Side-chain changes in a minibinder against ribosomal protein L28

A lone phenylalanine stands out among the arginines and lysines of a mostly helical site on the target, 50S ribosomal protein L28 from the PVC group. The starting design is an 88-residue minibinder that meets this site with its first and third helices. All structures here are modeled, and every effect on binding is a prediction drawn from them.

Target sequence: MGTGRTLRKESHVRPCKTPAAKARKSAAQRRRLVKFGMKEEEVKLMGDEDVRVLVQRPTVVKKLVAKAAAQ

Starting design: GGKSEDEILDEVVAESMDEAEDAVYGSASAEVAVEKLTRIFNRTLSEFKRRVGEPSKENMSLLIEIAKSFDEEVDALEAEELAAAANQ

A model of the two together, with the target as the first chain:
Amino acid sequence: MGTGRTLRKESHVRPCKTPAAKARKSAAQRRRLVKFGMKEEEVKLMGDEDVRVLVQRPTVVKKLVAKAAAQ
Amino acid sequence: GGKSEDEILDEVVAESMDEAEDAVYGSASAEVAVEKLTRIFNRTLSEFKRRVGEPSKENMSLLIEIAKSFDEEVDALEAEELAAAANQ
Repeated sequence: MGTGRTLRKESHVRPCKTPAAKARKSAAQRRRLVKFGMKEEEVKLMGDEDVRVLVQRPTVVKKLVAKAAAQ
Repeated sequence: GGKSEDEILDEVVAESMDEAEDAVYGSASAEVAVEKLTRIFNRTLSEFKRRVGEPSKENMSLLIEIAKSFDEEVDALEAEELAAAANQ
């Protein structure tokens, strides 16, 4: 893995996960779909459960993105 | 089994996704988050190889791409935190 990321010093310490972190996690799932090539408008139209299910199936996401690009 | 390689990849990713997300947002520092993510994805890779035997190049690249997306998320969060600290 090309993960030779280096942090030369510690940044600020973040608190441990809170109950509000569930909402942050959901928002991150939408961002990840966009990172993999879905348009923000497409992700915005999806319900939260559909986003959660899709983000856990990366091969499906990649196939959808590839199919859309081919059209 | 009776599952395709793609379906197996999606299964092992789904099993690790919550823990990976928690590592990004629940760790004390970016360094700790990256250490946790490395461990999570090494375990995910090992489990994928165990279930399929000889993973295809395409799916290996996709797993690497997924791992990189989490590392990038850690970098973005750290940059936001450093910018906030610089204003103090």

Each candidate carries one or more binder mutations and is compared with the incumbent, the best design up to that point.

D10Y/M17D/E65Y scores far below the starting design. In the incumbent, binder D10 lies against target R57 and hydrogen-bonds to T59, including its backbone. Binder M17 rests on target Q56, and binder E65 touches target F36 while forming a salt bridge with K62. The candidate removes two acids, adds another and yields no reliable pose, so the loss cannot be assigned to any one mutation.

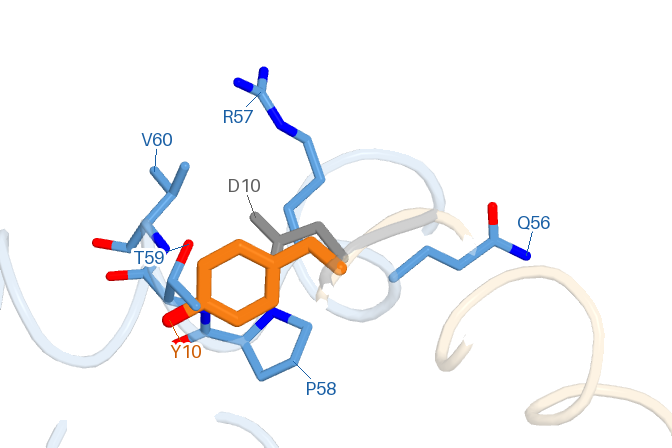
D10Y laid onto the earlier design's pose near target R57, P58 and T59, with the old side chain gray, the new one orange and target residues blue. Dashes in these pictures mark polar contacts in a single prediction; the text goes by what most predictions agree on, which may be fewer bonds.

E73Y scores below the incumbent. On helix 3, the glutamate touches target A28 and forms salt bridges with R31 and R32. The tyrosine keeps A28 and packs against R32 with a hydrogen bond, while the pose shifts and binder D18 gains a hydrogen bond to target Q56. These neutral contacts appear not to make up for the lost charge pairing.

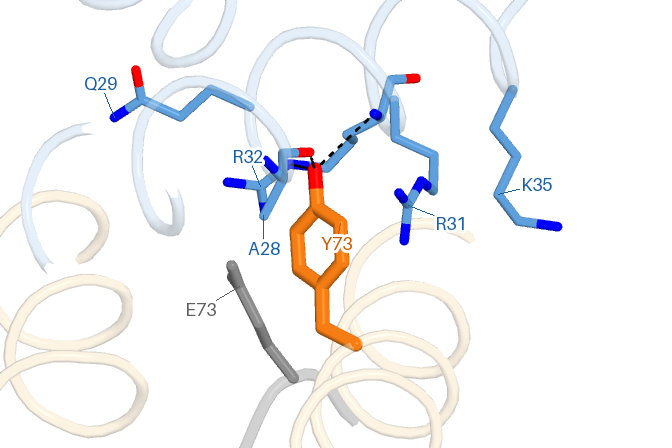
E73Y with target A28, R31 and R32.

D22E scores about level with the incumbent and is not kept. The aspartate on helix 1 forms a salt bridge with target K25, whereas the longer glutamate only grazes target K17. That particular bridge seems dispensable, at least while the position stays acidic.

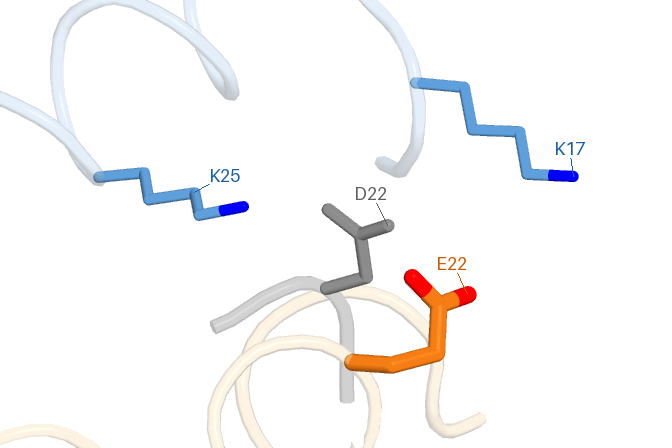
D22E with target K17 and K25.

With D10S, the candidate falls far below the incumbent. The model no longer places the binder with any confidence. Serine can form hydrogen bonds, but it is shorter than aspartate and uncharged, so it probably cannot reproduce the carboxylate's hold on target T59 or its fit beside the positive R57.

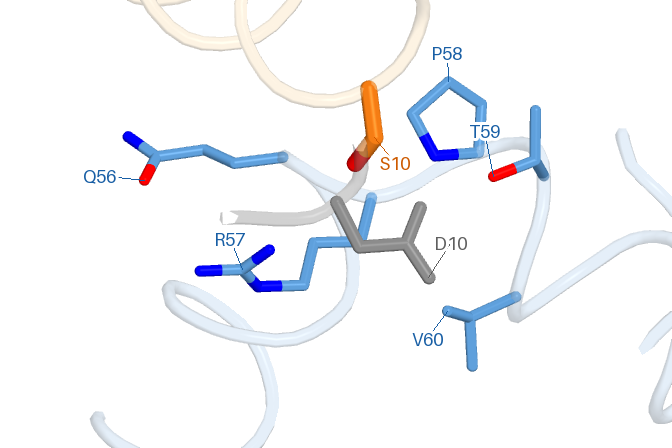
D10S with target R57, P58 and T59.

F70Y scores above the incumbent and takes its place. Both rings, on helix 3, pack against target R32, a common arrangement for an aromatic group and an arginine. The pose shifts and contacts appear elsewhere: binder M17 meets target R52, binder D18 forms a salt bridge with that arginine, and binder S69 reaches target K35. The predicted gain may come from this reseating, since the added hydroxyl shows no bond of its own.

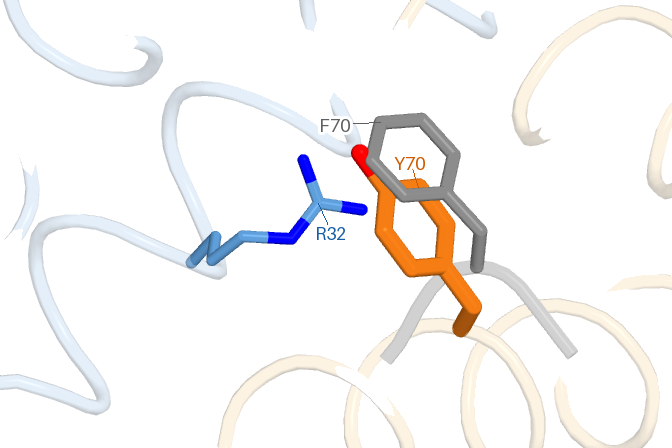
F70Y with target R32.

E73I, made on the design that now carries Y70, scores far below it. In this incumbent, binder E73 touches target A28 and pairs with R31. Isoleucine offers the arginine neither a charge nor a hydrogen-bond partner, which may be why no dependable pose emerges.

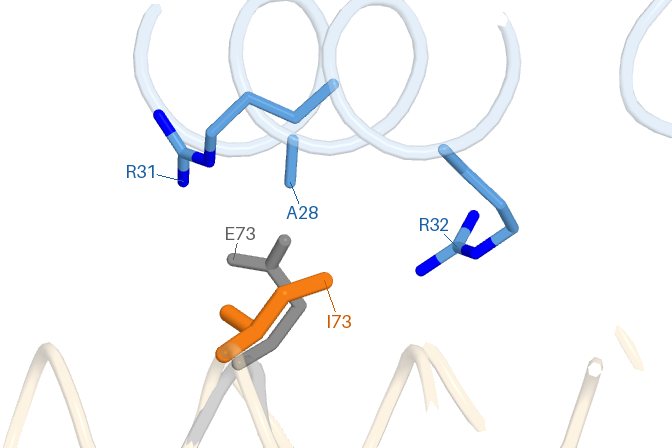
E73I laid onto the earlier design's pose near target A28, R31 and R32.

D6T/M17G/E73L also scores far below the incumbent. Binder D6 had touched target T59 and paired with K63, M17 had rested on target R52 and Q56, and E73 had paired with target R31. The candidate gives up two acids and puts a flexible glycine in helix 1, and its placement is uncertain. E73I makes the leucine a suspect, but the three effects are not separated.

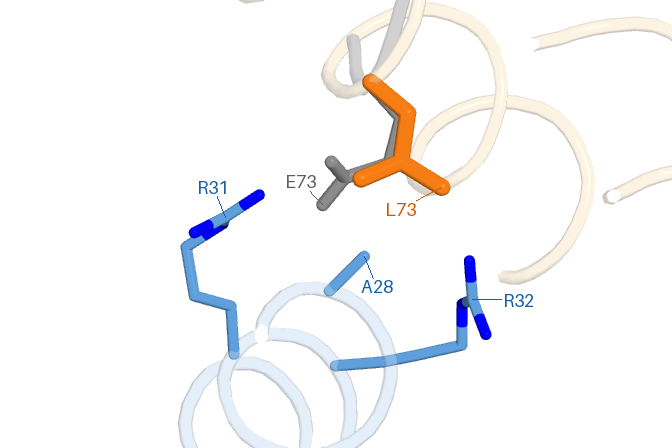
E73L laid onto the earlier design's pose near target A28, R31 and R32.

E21Q ranks below the incumbent. The glutamate on helix 1 lies against target K25 and hydrogen-bonds to Q29. Glutamine only brushes these two residues, and binder M17 loses its contact with target R52. Because the two side chains are nearly the same shape, the missing negative charge is the likely cause.

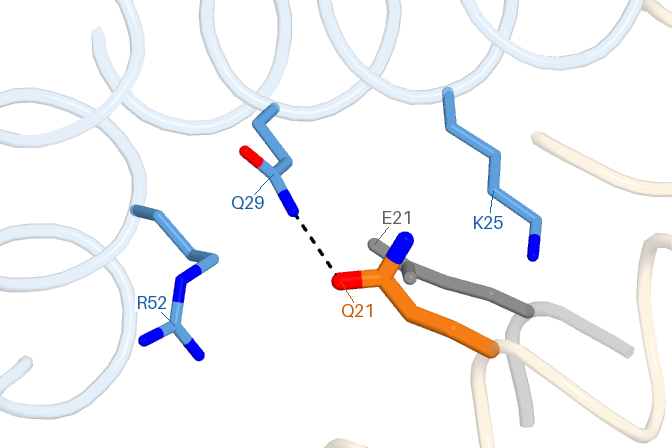
E21Q with target K25, Q29 and R52.

For E21I, the score lands far below the incumbent's. Isoleucine still packs against target K25 but cannot hydrogen-bond to Q29. Nearby, binder M17 and D18 lose target R52, and binder D22 loses its bridge to K25, although binder E73 gains one to target R32. A nonpolar, branched side chain here seems to unsettle this stretch of helix 1 more than glutamine does.

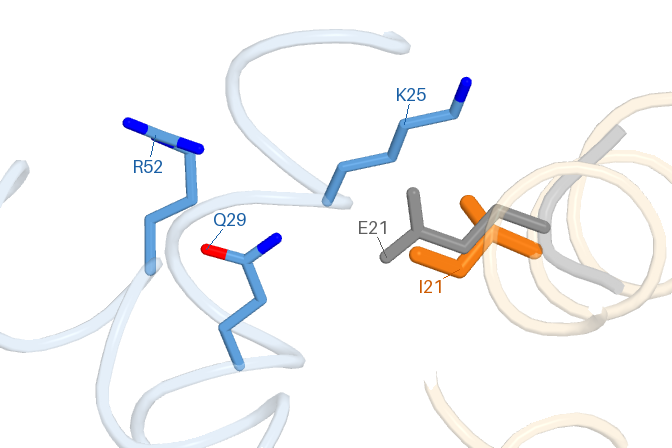
E21I with target K25, Q29 and R52.

E73R scores far below the incumbent. Where glutamate touched target A28 and paired with R31, arginine finds no lasting partner, plausibly because R31 and R32 repel it. Binder E21 gains a salt bridge to target K25, but the losses are widespread: binder D10 leaves target P58, M17 leaves R52, and E65 no longer pairs with K62.

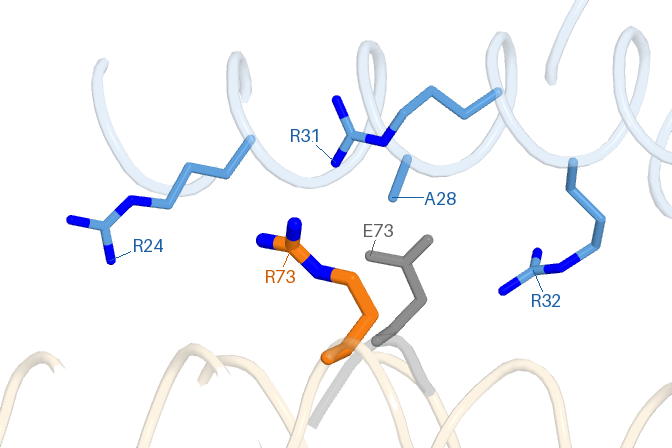
E73R with target R24, A28, R31 and R32.

A76R scores above the incumbent and is carried forward alongside F70Y. The alanine, about a turn beyond E73 on helix 3, has no persistent contact with the target. The longer arginine packs against target R31 despite their like charges, while binder S69 loses target K35. Arginines can stack, and binder E73 may offset some of the repulsion, but the contacts do not fully explain the predicted gain.

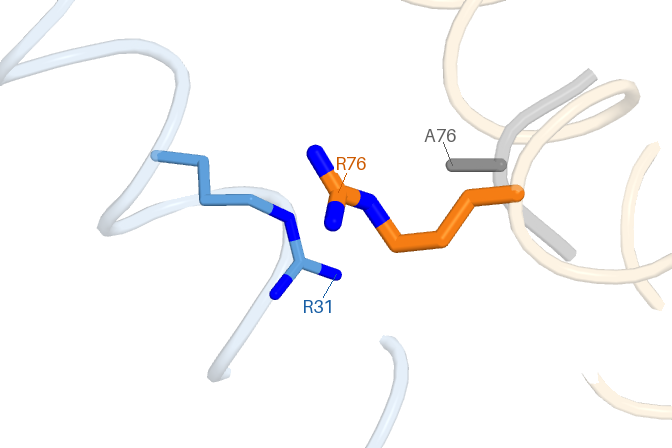
A76R with target R31.

M17F scores on a par with the incumbent, which stays in place. In this design the methionine touches only target Q56, whereas the phenylalanine ring spreads across Q29, R52, V55 and Q56. At the same time, binder A14 loses target Q56, and binder E21 and D22 lose their respective packing and salt bridge with target K25. The broader contact may be canceled by these losses along helix 1.

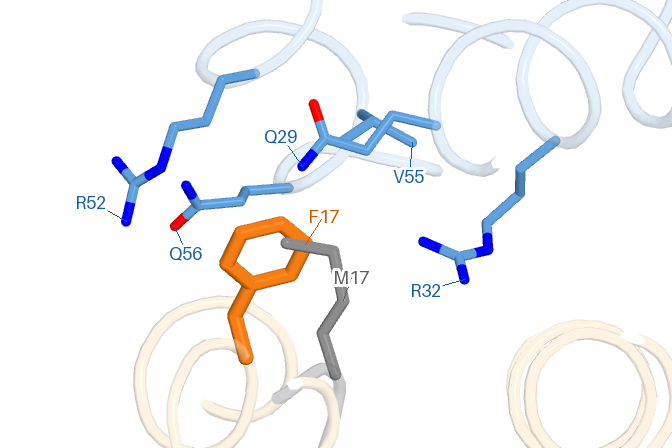
M17F with target Q29, R52, V55 and Q56.

E73F leaves the candidate far below the incumbent. The ring gives up the glutamate's contact with target A28 and its salt bridge to R31, which it now hardly reaches. Binder Y70 gains a hydrogen bond to target R32, but binder D10 loses target P58 and binder Y25 loses its hydrogen bond to the backbone of target R24. Tyrosine's smaller penalty may reflect its polar hydroxyl, though it was tested on an earlier incumbent.

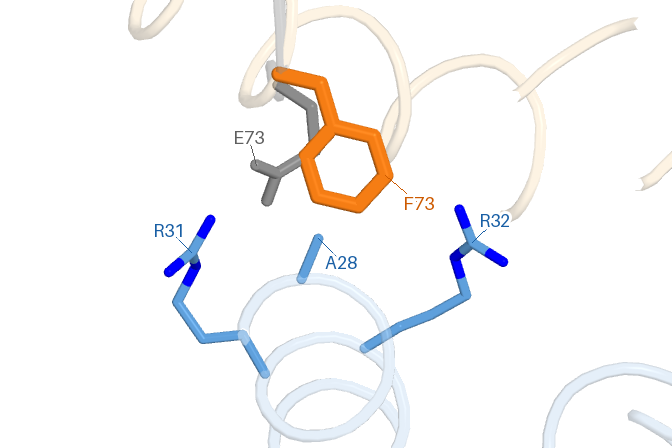
E73F with target A28, R31 and R32, the old binder laid onto the new pose.

S61A scores about the same as the incumbent and is not adopted. Neither serine nor alanine at this helix 3 position stays in touch with the target, consistent with a small change away from the interface having little effect.

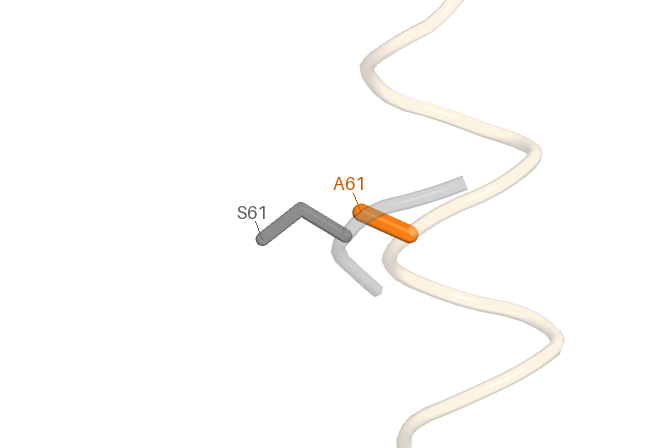
S61A, with no target residue close enough to be drawn.

E21Q, now tested with R76 present, again scores below the incumbent. This time glutamine keeps both the packing against target K25 and the hydrogen bond to Q29, and binder S69 regains target K35. A loss with these contacts intact supports the inference that the negative charge itself helps in such positive surroundings.

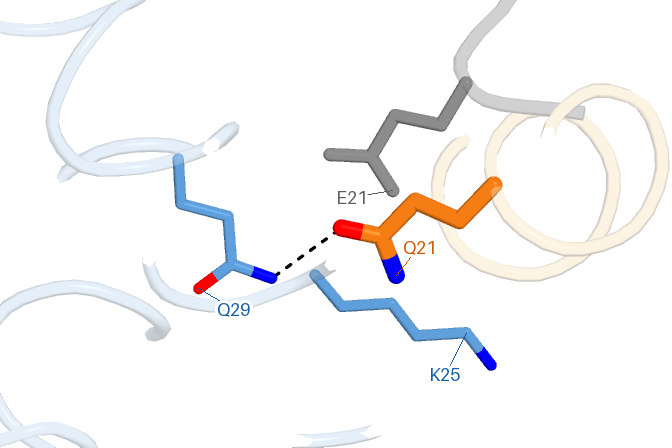
E21Q with target K25 and Q29.

I66V scores roughly even with the incumbent and is set aside. Valine, one carbon smaller than isoleucine, still packs against the nonpolar target residues F36 and P58. The pose shifts, with binder S69 gaining target K35, binder D10 losing P58 and binder E65 losing F36. The patch appears to accept either branched hydrophobic side chain.

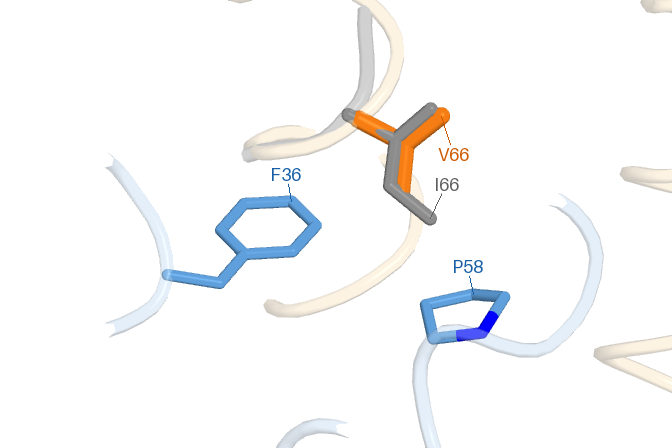
I66V with target F36 and P58, the old binder laid onto the new pose.

L9D scores far below the incumbent. The leucine on helix 1 packs against target T59, next to the hydrogen bonds made by binder D10, and with aspartate the complex has no trustworthy pose. The mutation removes nonpolar surface and crowds another acid between binder D6 and D10, and it may also weaken the binder's own fold. Added negative charge is evidently not favored everywhere, even against so basic a target.

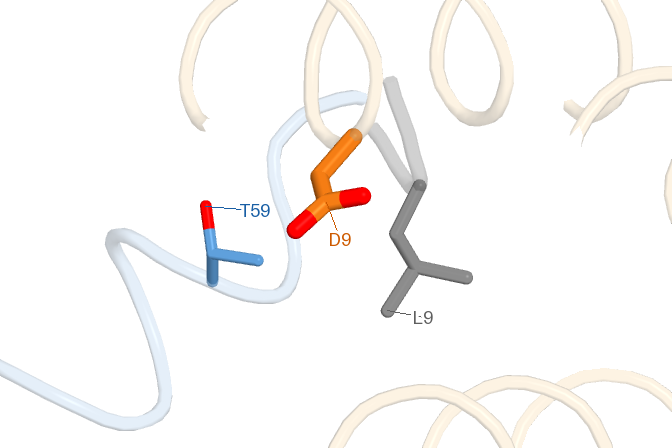
L9D with target T59.

D10V likewise drops far below the incumbent. The aspartate lies against target R57, P58 and T59 and hydrogen-bonds to T59, backbone included. Valine is similar in size but cannot make those bonds, and no convincing pose results. Together with D10S, this points to a need for the carboxylate rather than simply a small side chain.

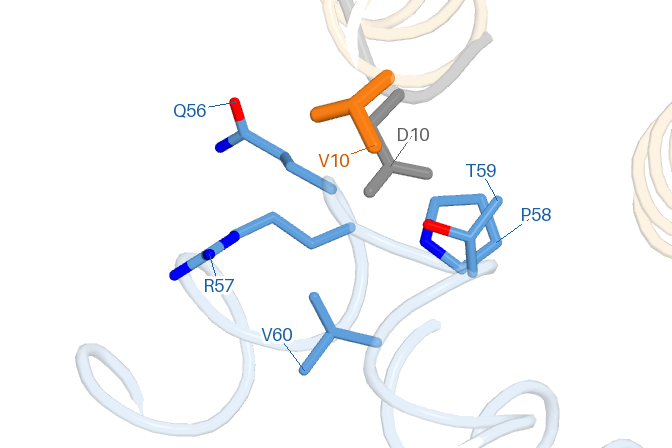
D10V laid onto the earlier design's pose near target R57, P58 and T59.

G2P/M17F/Y25F scores above the incumbent and replaces it. Binder position 2, in a loop, has no steady contact with the target before or after. Binder F17 again extends from target Q56 to Q29, R52 and V55. Binder F25 gives up the tyrosine's hydrogen bond to the backbone of target R24, keeps its packing on R24 and K25, and adds A28. Elsewhere, binder E21 gains packing on target Q29 and S69 on K35, while A14 loses target Q56 and E80 loses a salt bridge to R24. M17F alone made no clear difference, so the predicted gain presumably involves one or both other mutations, possibly together with it.

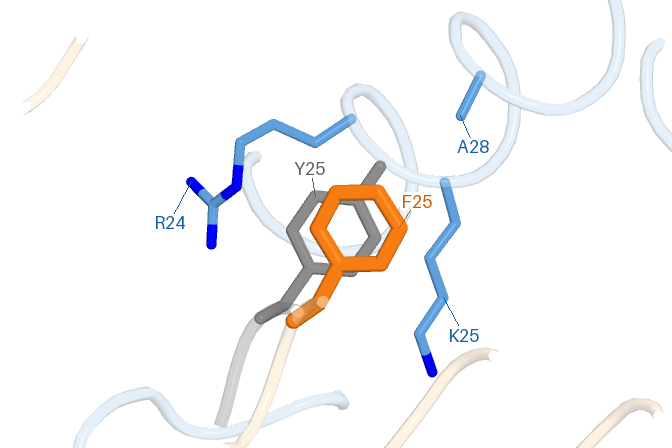
Y25F with target R24, K25 and A28.

This candidate is the best design overall. It carries G2P/M17F/Y25F/F70Y/A76R, scores far above the starting design and has a confidently predicted interface.

Final design: GPKSEDEILDEVVAESFDEAEDAVFGSASAEVAVEKLTRIFNRTLSEFKRRVGEPSKENMSLLIEIAKSYDEEVDRLEAEELAAAANQ

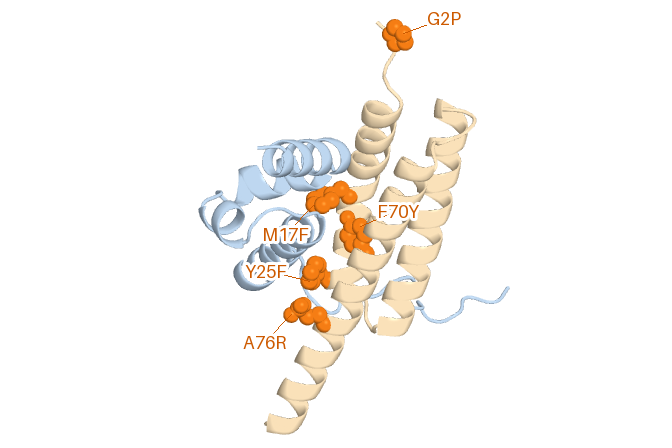
The final complex, with the target pale blue, the binder pale orange and the side chains that differ from the start as orange spheres.

Against this target, the predictions favor a binder with acids in specific places: aspartate at position 10 to hydrogen-bond to target T59, glutamate at 73 to pair with target R31, and glutamate at 21 between target K25 and Q29. Every replacement tried at these positions lowers the score. Binder D6, D18, E65, E72 and E81 add modeled salt bridges to target K63, R52, K62, K35 and R14, respectively, though none is tested alone.

Among these charges, the predictions favor nonpolar packing, with leucine at binder position 9 against target T59 and isoleucine or valine at 66 against target F36 and P58, supported by the untested binder V13 and L62. Tyrosine at 70 is preferred to phenylalanine against target R32, and arginine at 76 to alanine beside R31. Phenylalanines at 17 and 25 fit as part of a combined change, while positions 22 and 61 tolerate the conservative swaps tried. The changes to avoid are an acid at 9, the loss of the acid at 10, 21 or 73, and especially a purely hydrophobic or positive side chain at 73.